# Designing a minibinder for a CZB domain-containing protein

How does a small protein grip a surface crowded with charge? The site on this target, a CZB domain-containing protein from Hydrogenophilus, is a set of helices where arginines and acidic side chains surround a few nonpolar ones, notably methionines. A binder must cover the nonpolar surface while accommodating charges of both signs. Ours has 66 residues and meets the target with two helices and the loop between them.

All structures and outcomes here are computed predictions, and real binding may differ.

Target sequence: MGIFDWLKGLAFFRGRDITGIREEDLDFDKWRNAHRVWRQRLQRVMKGEEPAPDPALVEVDNRCELGQWIHGPGKRFYGDLPVFQELIAEHAAFHRAAAQILRHWQEGDMRAVRRLLNGEYEMRSMRVISDLTELERIILGR

Starting binder: QPLTIEEYRYLRRLRFALMDIVYQYAFQQFKQRKAENGEDDDDIFIDDDFIEEMEEIMEEIHELFQ

In silico complex, binder last:
């Protein structure tokens, strides 16, 4: 094995030009923050400060930036990682919880809204953030 | 020494269980403080200070399992 073949091996592990993944497509801080700010958006909606989104569209987990990555490039390159498989499940559950909060709010069931927002919604958000943090350490060595 | 897939899955279940227990304990303490101020359990929302504290604790829990 010559020095040029060894150099090709190093370029392969750099993870940019060889894998087809661009570093700007891996913004874990942005993804974590996007999930944090969703609670604030729901609270503004419930206060009448923003129009409510359609719960059916919120429930779909492949429209947000993280969801597009999960169901596209993320799955292609990292789909066999246990943390990635967990992230798929928790992210989908987060979207379902958010959609349920909006449906209960539209029905006027504020007790169900408070229960979900303080409970399952927040736990799913924290689990997604935890999985993103672990995935970041695996992929980027941070 | 690398973990097997089964060991990895077990440790993740333990981490999430610990996160759940810690969250429920913290939430019960939050509700108790609100009740001492005369607020109804059915009318409370967790606030930004509670959420920020929980995120810090969840990061510490994550580090314990690394």
């Amino acid at each position: 094995m010559g020095i040029f073949d060894w150099l090709k091996g190093l370029a392969f592990f750099r993870g940019r030009d060889i894998t087809g993944i661009r570093e700007e497509d891996l913004d874990f801080d942005k993804w974590r923050n996007a999930h944090r700010v969703w609670r604030q958006r729901l609270q503004r909606v419930m206060k009448g400060e923003e129009p409510a989104p359609d719960p059916a569209l919120v429930e779909v987990d492949n429209r947000c930036e993280l969801g597009q990555w999960i169901h596209g490039p993320g799955k292609r390159f990292y789909g066999d990682l246990p943390v990635f498989q967990e992230l798929i499940a928790e992210h989908a559950a987060f979207h379902r919880a958010a959609a349920q909060i909006l449906r209960h709010w539209q029905e006027g069931d504020m007790r169900a809204v408070r229960r979900l927002l303080n409970g399952e919604y927040e736990m799913r958000s924290m689990r997604v953030i935890s999985d993103l943090t672990e995935l970041e350490r695996i992929i980027l060595g941070r | 020494q690398p973990l097997t897939i089964e060991e990895y899955r077990y440790l993740r279940r333990l981490r999430f269980a610990l996160m759940d227990i810690v969250y429920q304990y913290a939430f019960q303490q939050f509700k108790q403080r609100k009740a001492e101020n005369g607020e109804d359990d059915d009318d409370i929302f967790i606030d930004d200070d509670f959420i920020e504290e929980m995120e810090e604790i969840m990061e510490e829990i994550h580090e314990l399992f690394q």

Each design is built on, and compared with, the current lead, which is initially the starting binder. Residues belong to the binder unless marked as the target's.

## F16W+Y23A

In the first helix, F16 lies against target E90 and R127. Y23 covers target N118, E122, M123 and M126 and hydrogen-bonds to the backbone of that N118. Does F16W+Y23A reduce the predicted hold on the target?

Result: Yes, the predicted hold is greatly reduced, and the model cannot place the binder reliably. Alanine probably leaves the tyrosine's patch uncovered, though the bulkier tryptophan may share the blame.

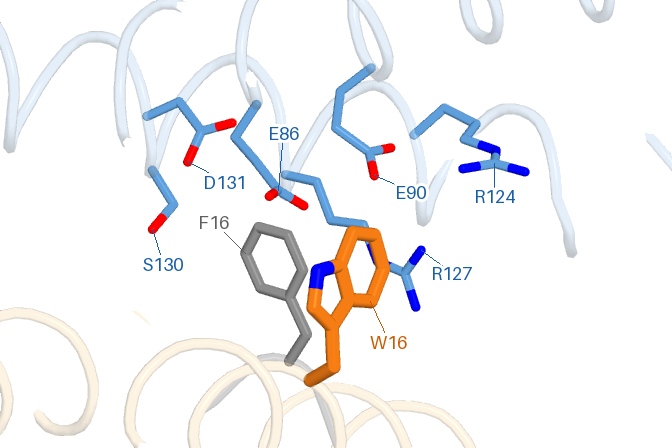
F16W, laid onto the earlier pose near target E86, E90 and R127, with the old side chain gray, the new one orange and target residues blue. In every panel, a dashed line is a polar contact in that particular model; a bond that most other predictions lack is treated as absent in the text.

## M58R

M58, in the second helix, rests on target M126. Is the M58R variant predicted to bind more tightly or more loosely than the current lead?

Result: More loosely, in the model. R58 loses that contact and sits near target R36, while contacts in the first helix rearrange. Trading nonpolar packing for a like-charged neighbor likely explains the loss.

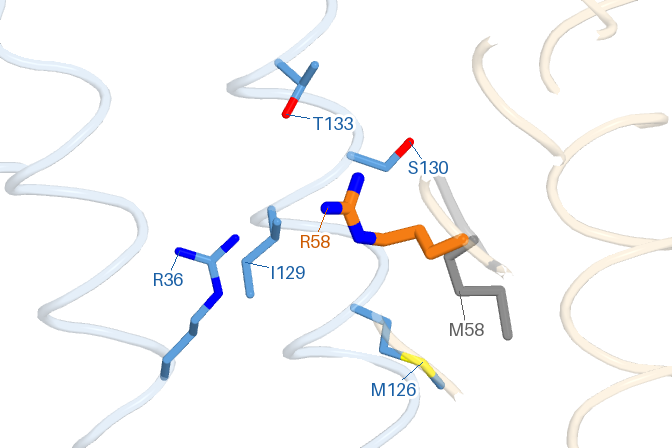
M58R with target R36, M126 and S130.

## M19D+M54P

M19 in the first helix lies across target M126, R127 and S130, and M54 in the second also touches target M126. Is M19D+M54P a poorer binder by prediction?

Result: Yes, it is predicted to be far poorer, with no dependable placement. Aspartate puts charge against a methionine, and proline tends to break helices. Either could be responsible.

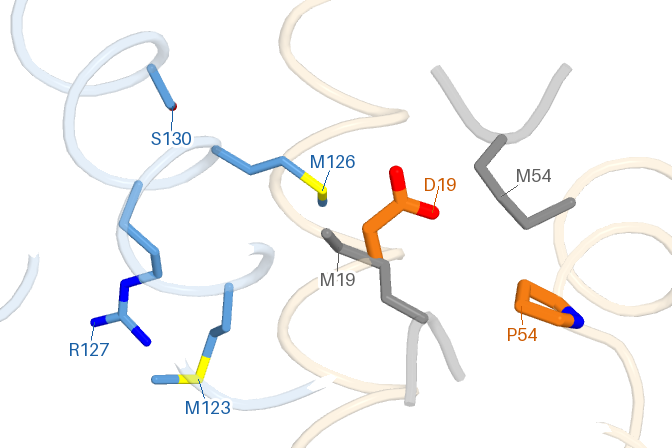
M19D+M54P with target M123, M126, R127 and S130.

## I46T+E63D

Loop residue I46 touches target N118 and E122, and its backbone hydrogen-bonds to the former. E63, late in the second helix, forms a salt bridge with target R137. Is I46T+E63D a good or a bad idea for predicted binding?

Result: A bad idea; predicted binding drops, and the binder's position becomes uncertain. Threonine's polarity or aspartate's shorter reach may be at fault, but the pair does not separate them.

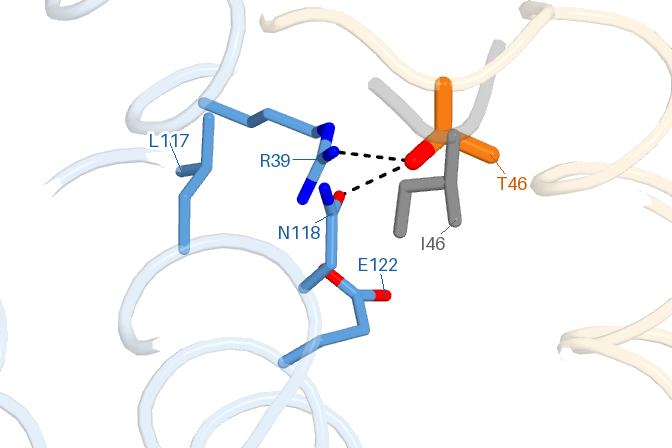
I46T with target R39, L117, N118 and E122.

## F45I+I46V

In the loop, F45 sits against target V113, R114 and L117, next to I46 and its contacts with target N118 and E122. Should we expect F45I+I46V to leave binding intact or change it?

Result: Expect a change for the better, and this design becomes the current lead. I45 touches only target R114. The backbone of V46 keeps its hydrogen bond to target N118 and adds one to target R39. Smaller nonpolar side chains may let the loop settle more favorably, although neither replacement can be credited alone.

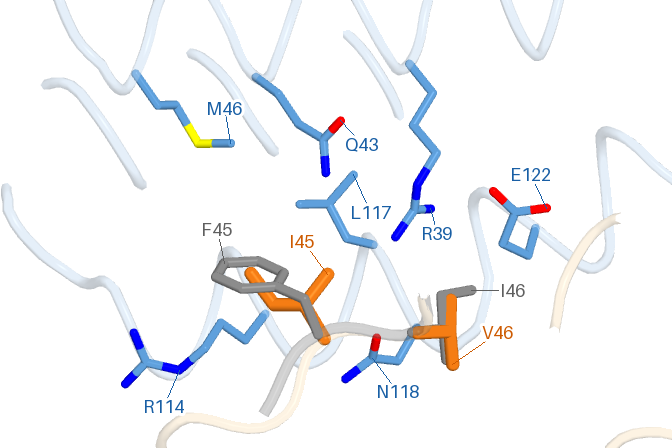
F45I+I46V with target R39, R114, L117 and N118.

## E55D

E55, in the second helix, hydrogen-bonds to target H35 and forms a salt bridge with target R36. Does E55D weaken the modelled hold?

Result: No, the modelled hold is essentially unaffected. D55 loses the histidine contact but keeps the salt bridge, and I51 now touches target R36. The flexible arginine can probably accommodate a shorter partner. The current lead stays.

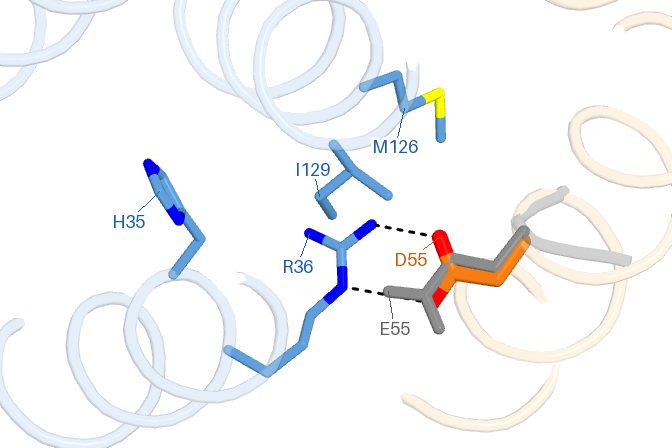
E55D with target H35 and R36.

## R15F

R15, in the first helix, hydrogen-bonds to target S130. Does the model have the R15F variant binding more tightly or more loosely?

Result: More tightly, by prediction, so R15F joins F45I+I46V in the current lead. F15 only grazes target S130, so the gain may be indirect. R12 takes over the hydrogen bond to that serine and rests on target E134, and R9 reaches target P82, while M19 and H62 each give up a contact. Removing an arginine one turn from R12 may free it to sit better.

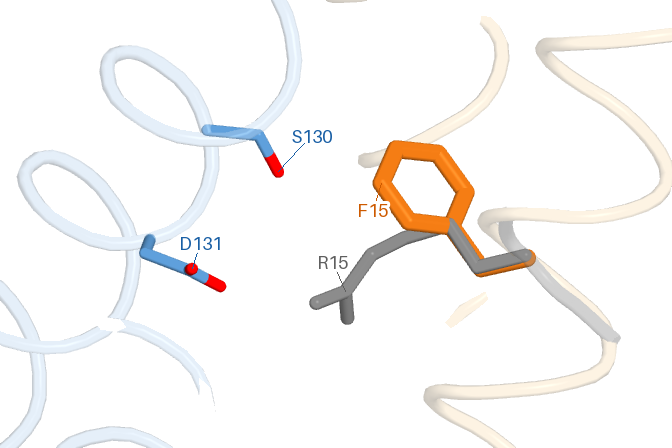
R15F with target S130 and D131.

## D43E

Loop residue D43 forms a salt bridge with target R114. Is the D43E variant expected to be a poorer binder?

Result: Yes, a much poorer one in the prediction, which finds no trustworthy arrangement for the complex. The charge is unchanged, so the loop probably depends on aspartate's length or its backbone preferences.

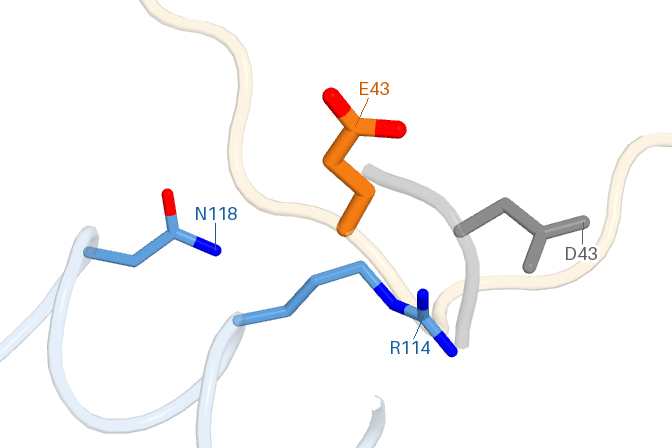
D43E, laid onto the earlier pose, with target R114 and N118.

## E52D

E52, in the second helix, has no lasting contact with the target. Would E52D help or hurt computed binding?

Result: Neither; computed binding holds steady, and the replacement is not kept. D52 gains a salt bridge with target R36 and M19 regains target S130, but E55 stops packing on target R36 and R12 leaves target E134. The gains and losses may cancel.

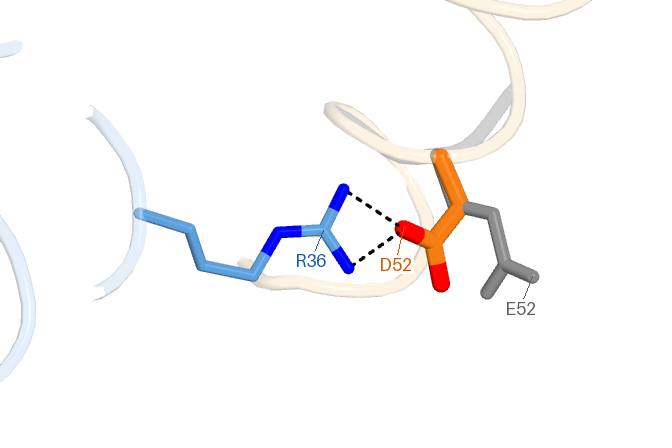
E52D with target R36.

## M58R+Q66R

M58 rests on target M126, while the terminal Q66 lies against target R137 and hydrogen-bonds to it. Should we expect M58R+Q66R to preserve binding or alter it?

Result: Alter it, for the worse, the model says. R58 again approaches target R36, R66 finds no stable partner, and M19 slips off target R127. Both replacements add positive charge near target arginines. M58R was unfavorable alone, so the share due to Q66R is unknown.

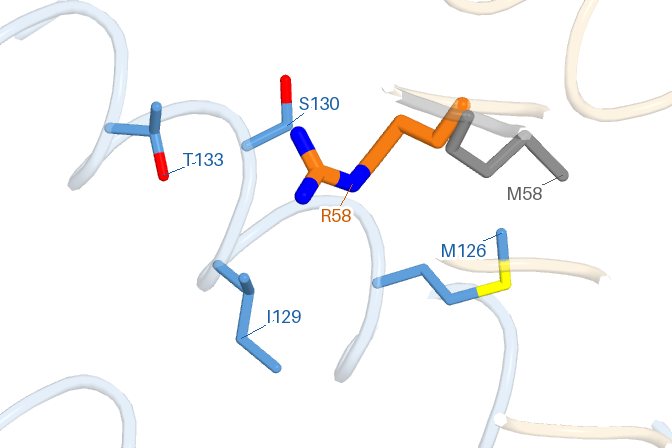
M58R with target M126, I129, S130 and T133.

## D42E

In the loop, D42 forms a salt bridge with target R111, and its backbone hydrogen-bonds to target R114. Does D42E reduce the predicted hold?

Result: No, the predicted hold is about the same, and the current lead stands. E42 loses the salt bridge but retains the backbone bond, suggesting that the bridge contributes little. The lengthening that is costly at position 43 is tolerated next door.

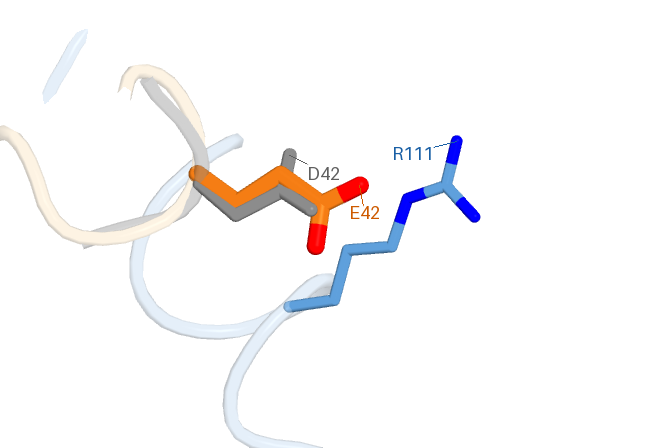
D42E with target R111.

## D20N

D20, in the first helix, pairs with target R127 in the starting binder but only brushes target M123 in the current lead. Is D20N predicted to tighten or loosen binding?

Result: Predicted binding is far looser, and the model settles on no clear position for the binder. So faint a contact does not explain this. Longer-range attraction to target R127 may matter, since asparagine keeps the shape but removes the charge.

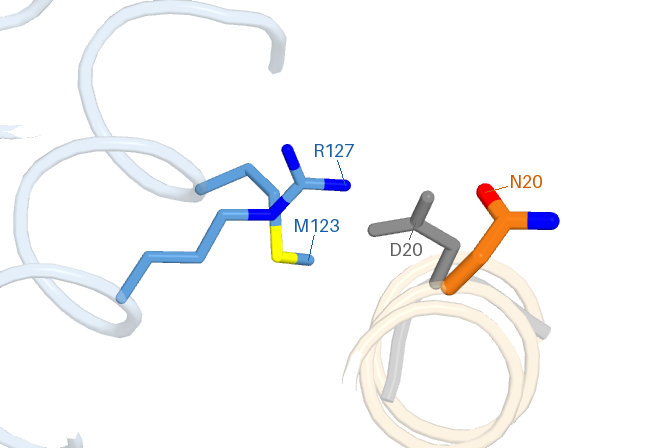
D20N, laid onto the earlier pose, with target M123 and R127.

## F27L

F27, in the first helix, leans on target N118. Does F27L make a poorer binder in the model?

Result: No, the model gives an equivalent binder, which is not adopted. L27 keeps the contact, and M19 picks up target M123. Nonpolar bulk seems sufficient here, without an aromatic ring.

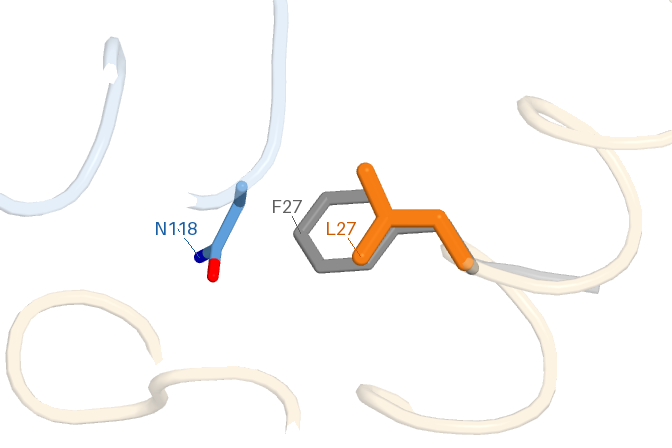
F27L with target N118.

## D40E+M58R

D40 lies in the loop with no consistent target contact, and M58 touches target M126. Is D40E+M58R good or bad for expected affinity?

Result: Bad; expected affinity falls sharply, and the binder shifts on the target. Neither new side chain holds a contact. R12 leaves target E134, M19 leaves target R127, and the bridge from D43 to target R114 breaks. Lost methionine packing is common to every M58R design, but D40E may add to the damage.

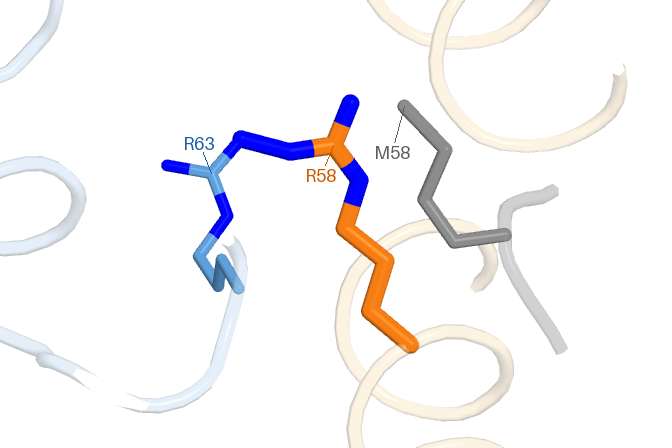
M58R, with the old binder laid onto the new pose, near target R63.

## I44E

Loop residue I44 hydrogen-bonds to target N118 through its backbone. Should we expect I44E to leave binding as it is?

Result: No, expect it to worsen. E44 keeps the same backbone bond, so the contacts do not account for the change. Another acid beside D42 and D43 might unsettle the loop.

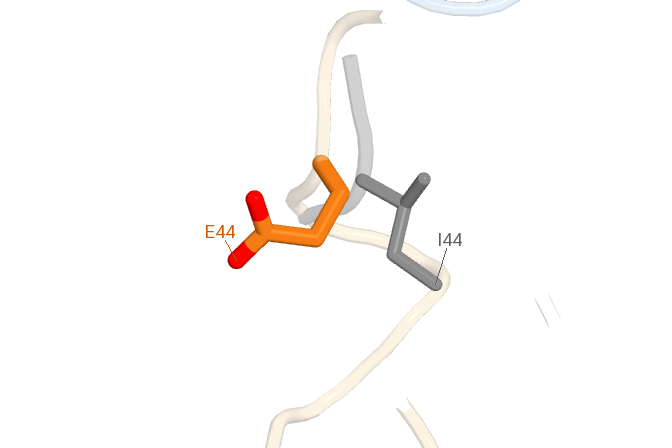
I44E, with no target residue close enough to be drawn.

## R9E+F16W

In the first helix, R9 touches target P82 and hydrogen-bonds to target Q85, while F16 lies against target E86, E90 and R127. Does R9E+F16W reduce the computed hold?

Result: Yes, the computed hold is reduced. E9 stays on target P82 but loses the hydrogen bond. W16 hydrogen-bonds to target E86 and spreads over target M123, M126, R127 and S130, and M58 also reaches that serine. Meanwhile M19 loses target M126, and R12 stops packing on target E86 and E134. The larger ring may displace its neighbors, or the charge reversal may suit this acidic area poorly.

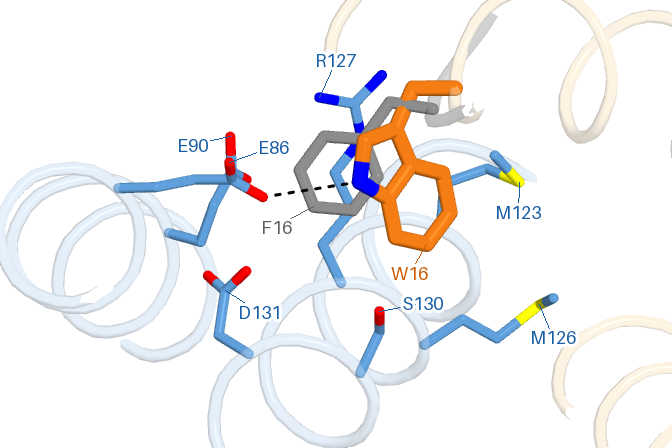
F16W with target E86, M123, M126, R127 and S130.

## E55Q

E55 lies against target R36 and forms a salt bridge with it. Is the E55Q variant predicted to bind more tightly or more loosely?

Result: Neither; it is predicted to bind about as well, and the current lead remains. Q55 hydrogen-bonds to the same arginine. Together with E55D, this suggests that a polar partner suffices, with or without charge.

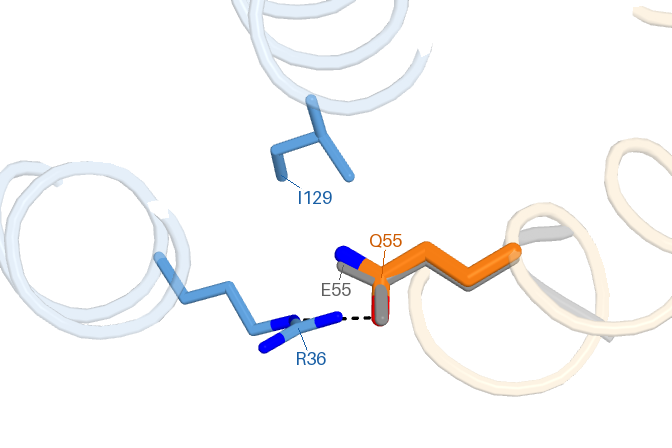
E55Q with target R36 and I129.

## The best design

The best design carries R15F+F45I+I46V. It is predicted to bind far better than the starting binder, and its interface is modelled with confidence.

Final binder: QPLTIEEYRYLRRLFFALMDIVYQYAFQQFKQRKAENGEDDDDIIVDDDFIEEMEEIMEEIHELFQ

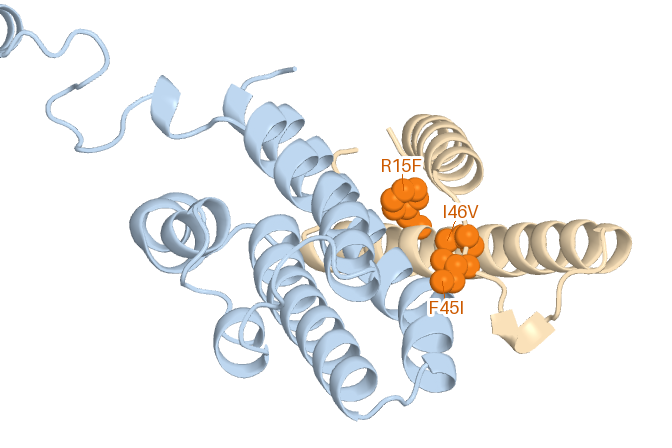
The final complex, with the target pale blue, the binder pale orange and the side chains that differ from the start as orange spheres.

## What this target wants

The predictions favor nonpolar cover around target M126, supplied by M19, Y23, M54 and M58, with F16 alongside. Only position 58 is tested alone, but every design that alters this group fares worse. On the first helix, R12 meets target E86 and D131, flanked by Y8 and R9. Phenylalanine is favored over arginine at position 15, and aspartate over asparagine at 20.

In the loop, the predictions favor aspartate at 43 for target R114, the compact nonpolar pair I45 and V46, and backbone hydrogen bonds from positions 44 and 46 to target N118. There is more latitude elsewhere: phenylalanine or leucine at 27, either acid at 42 and 52, and either acid or glutamine at 55.

The predictions argue against arginine at 58, glutamate at 43 or 44, and removing the charge at 20. Paired replacements also counsel caution with tryptophan at 16, alanine at 23, aspartate at 19 and proline at 54.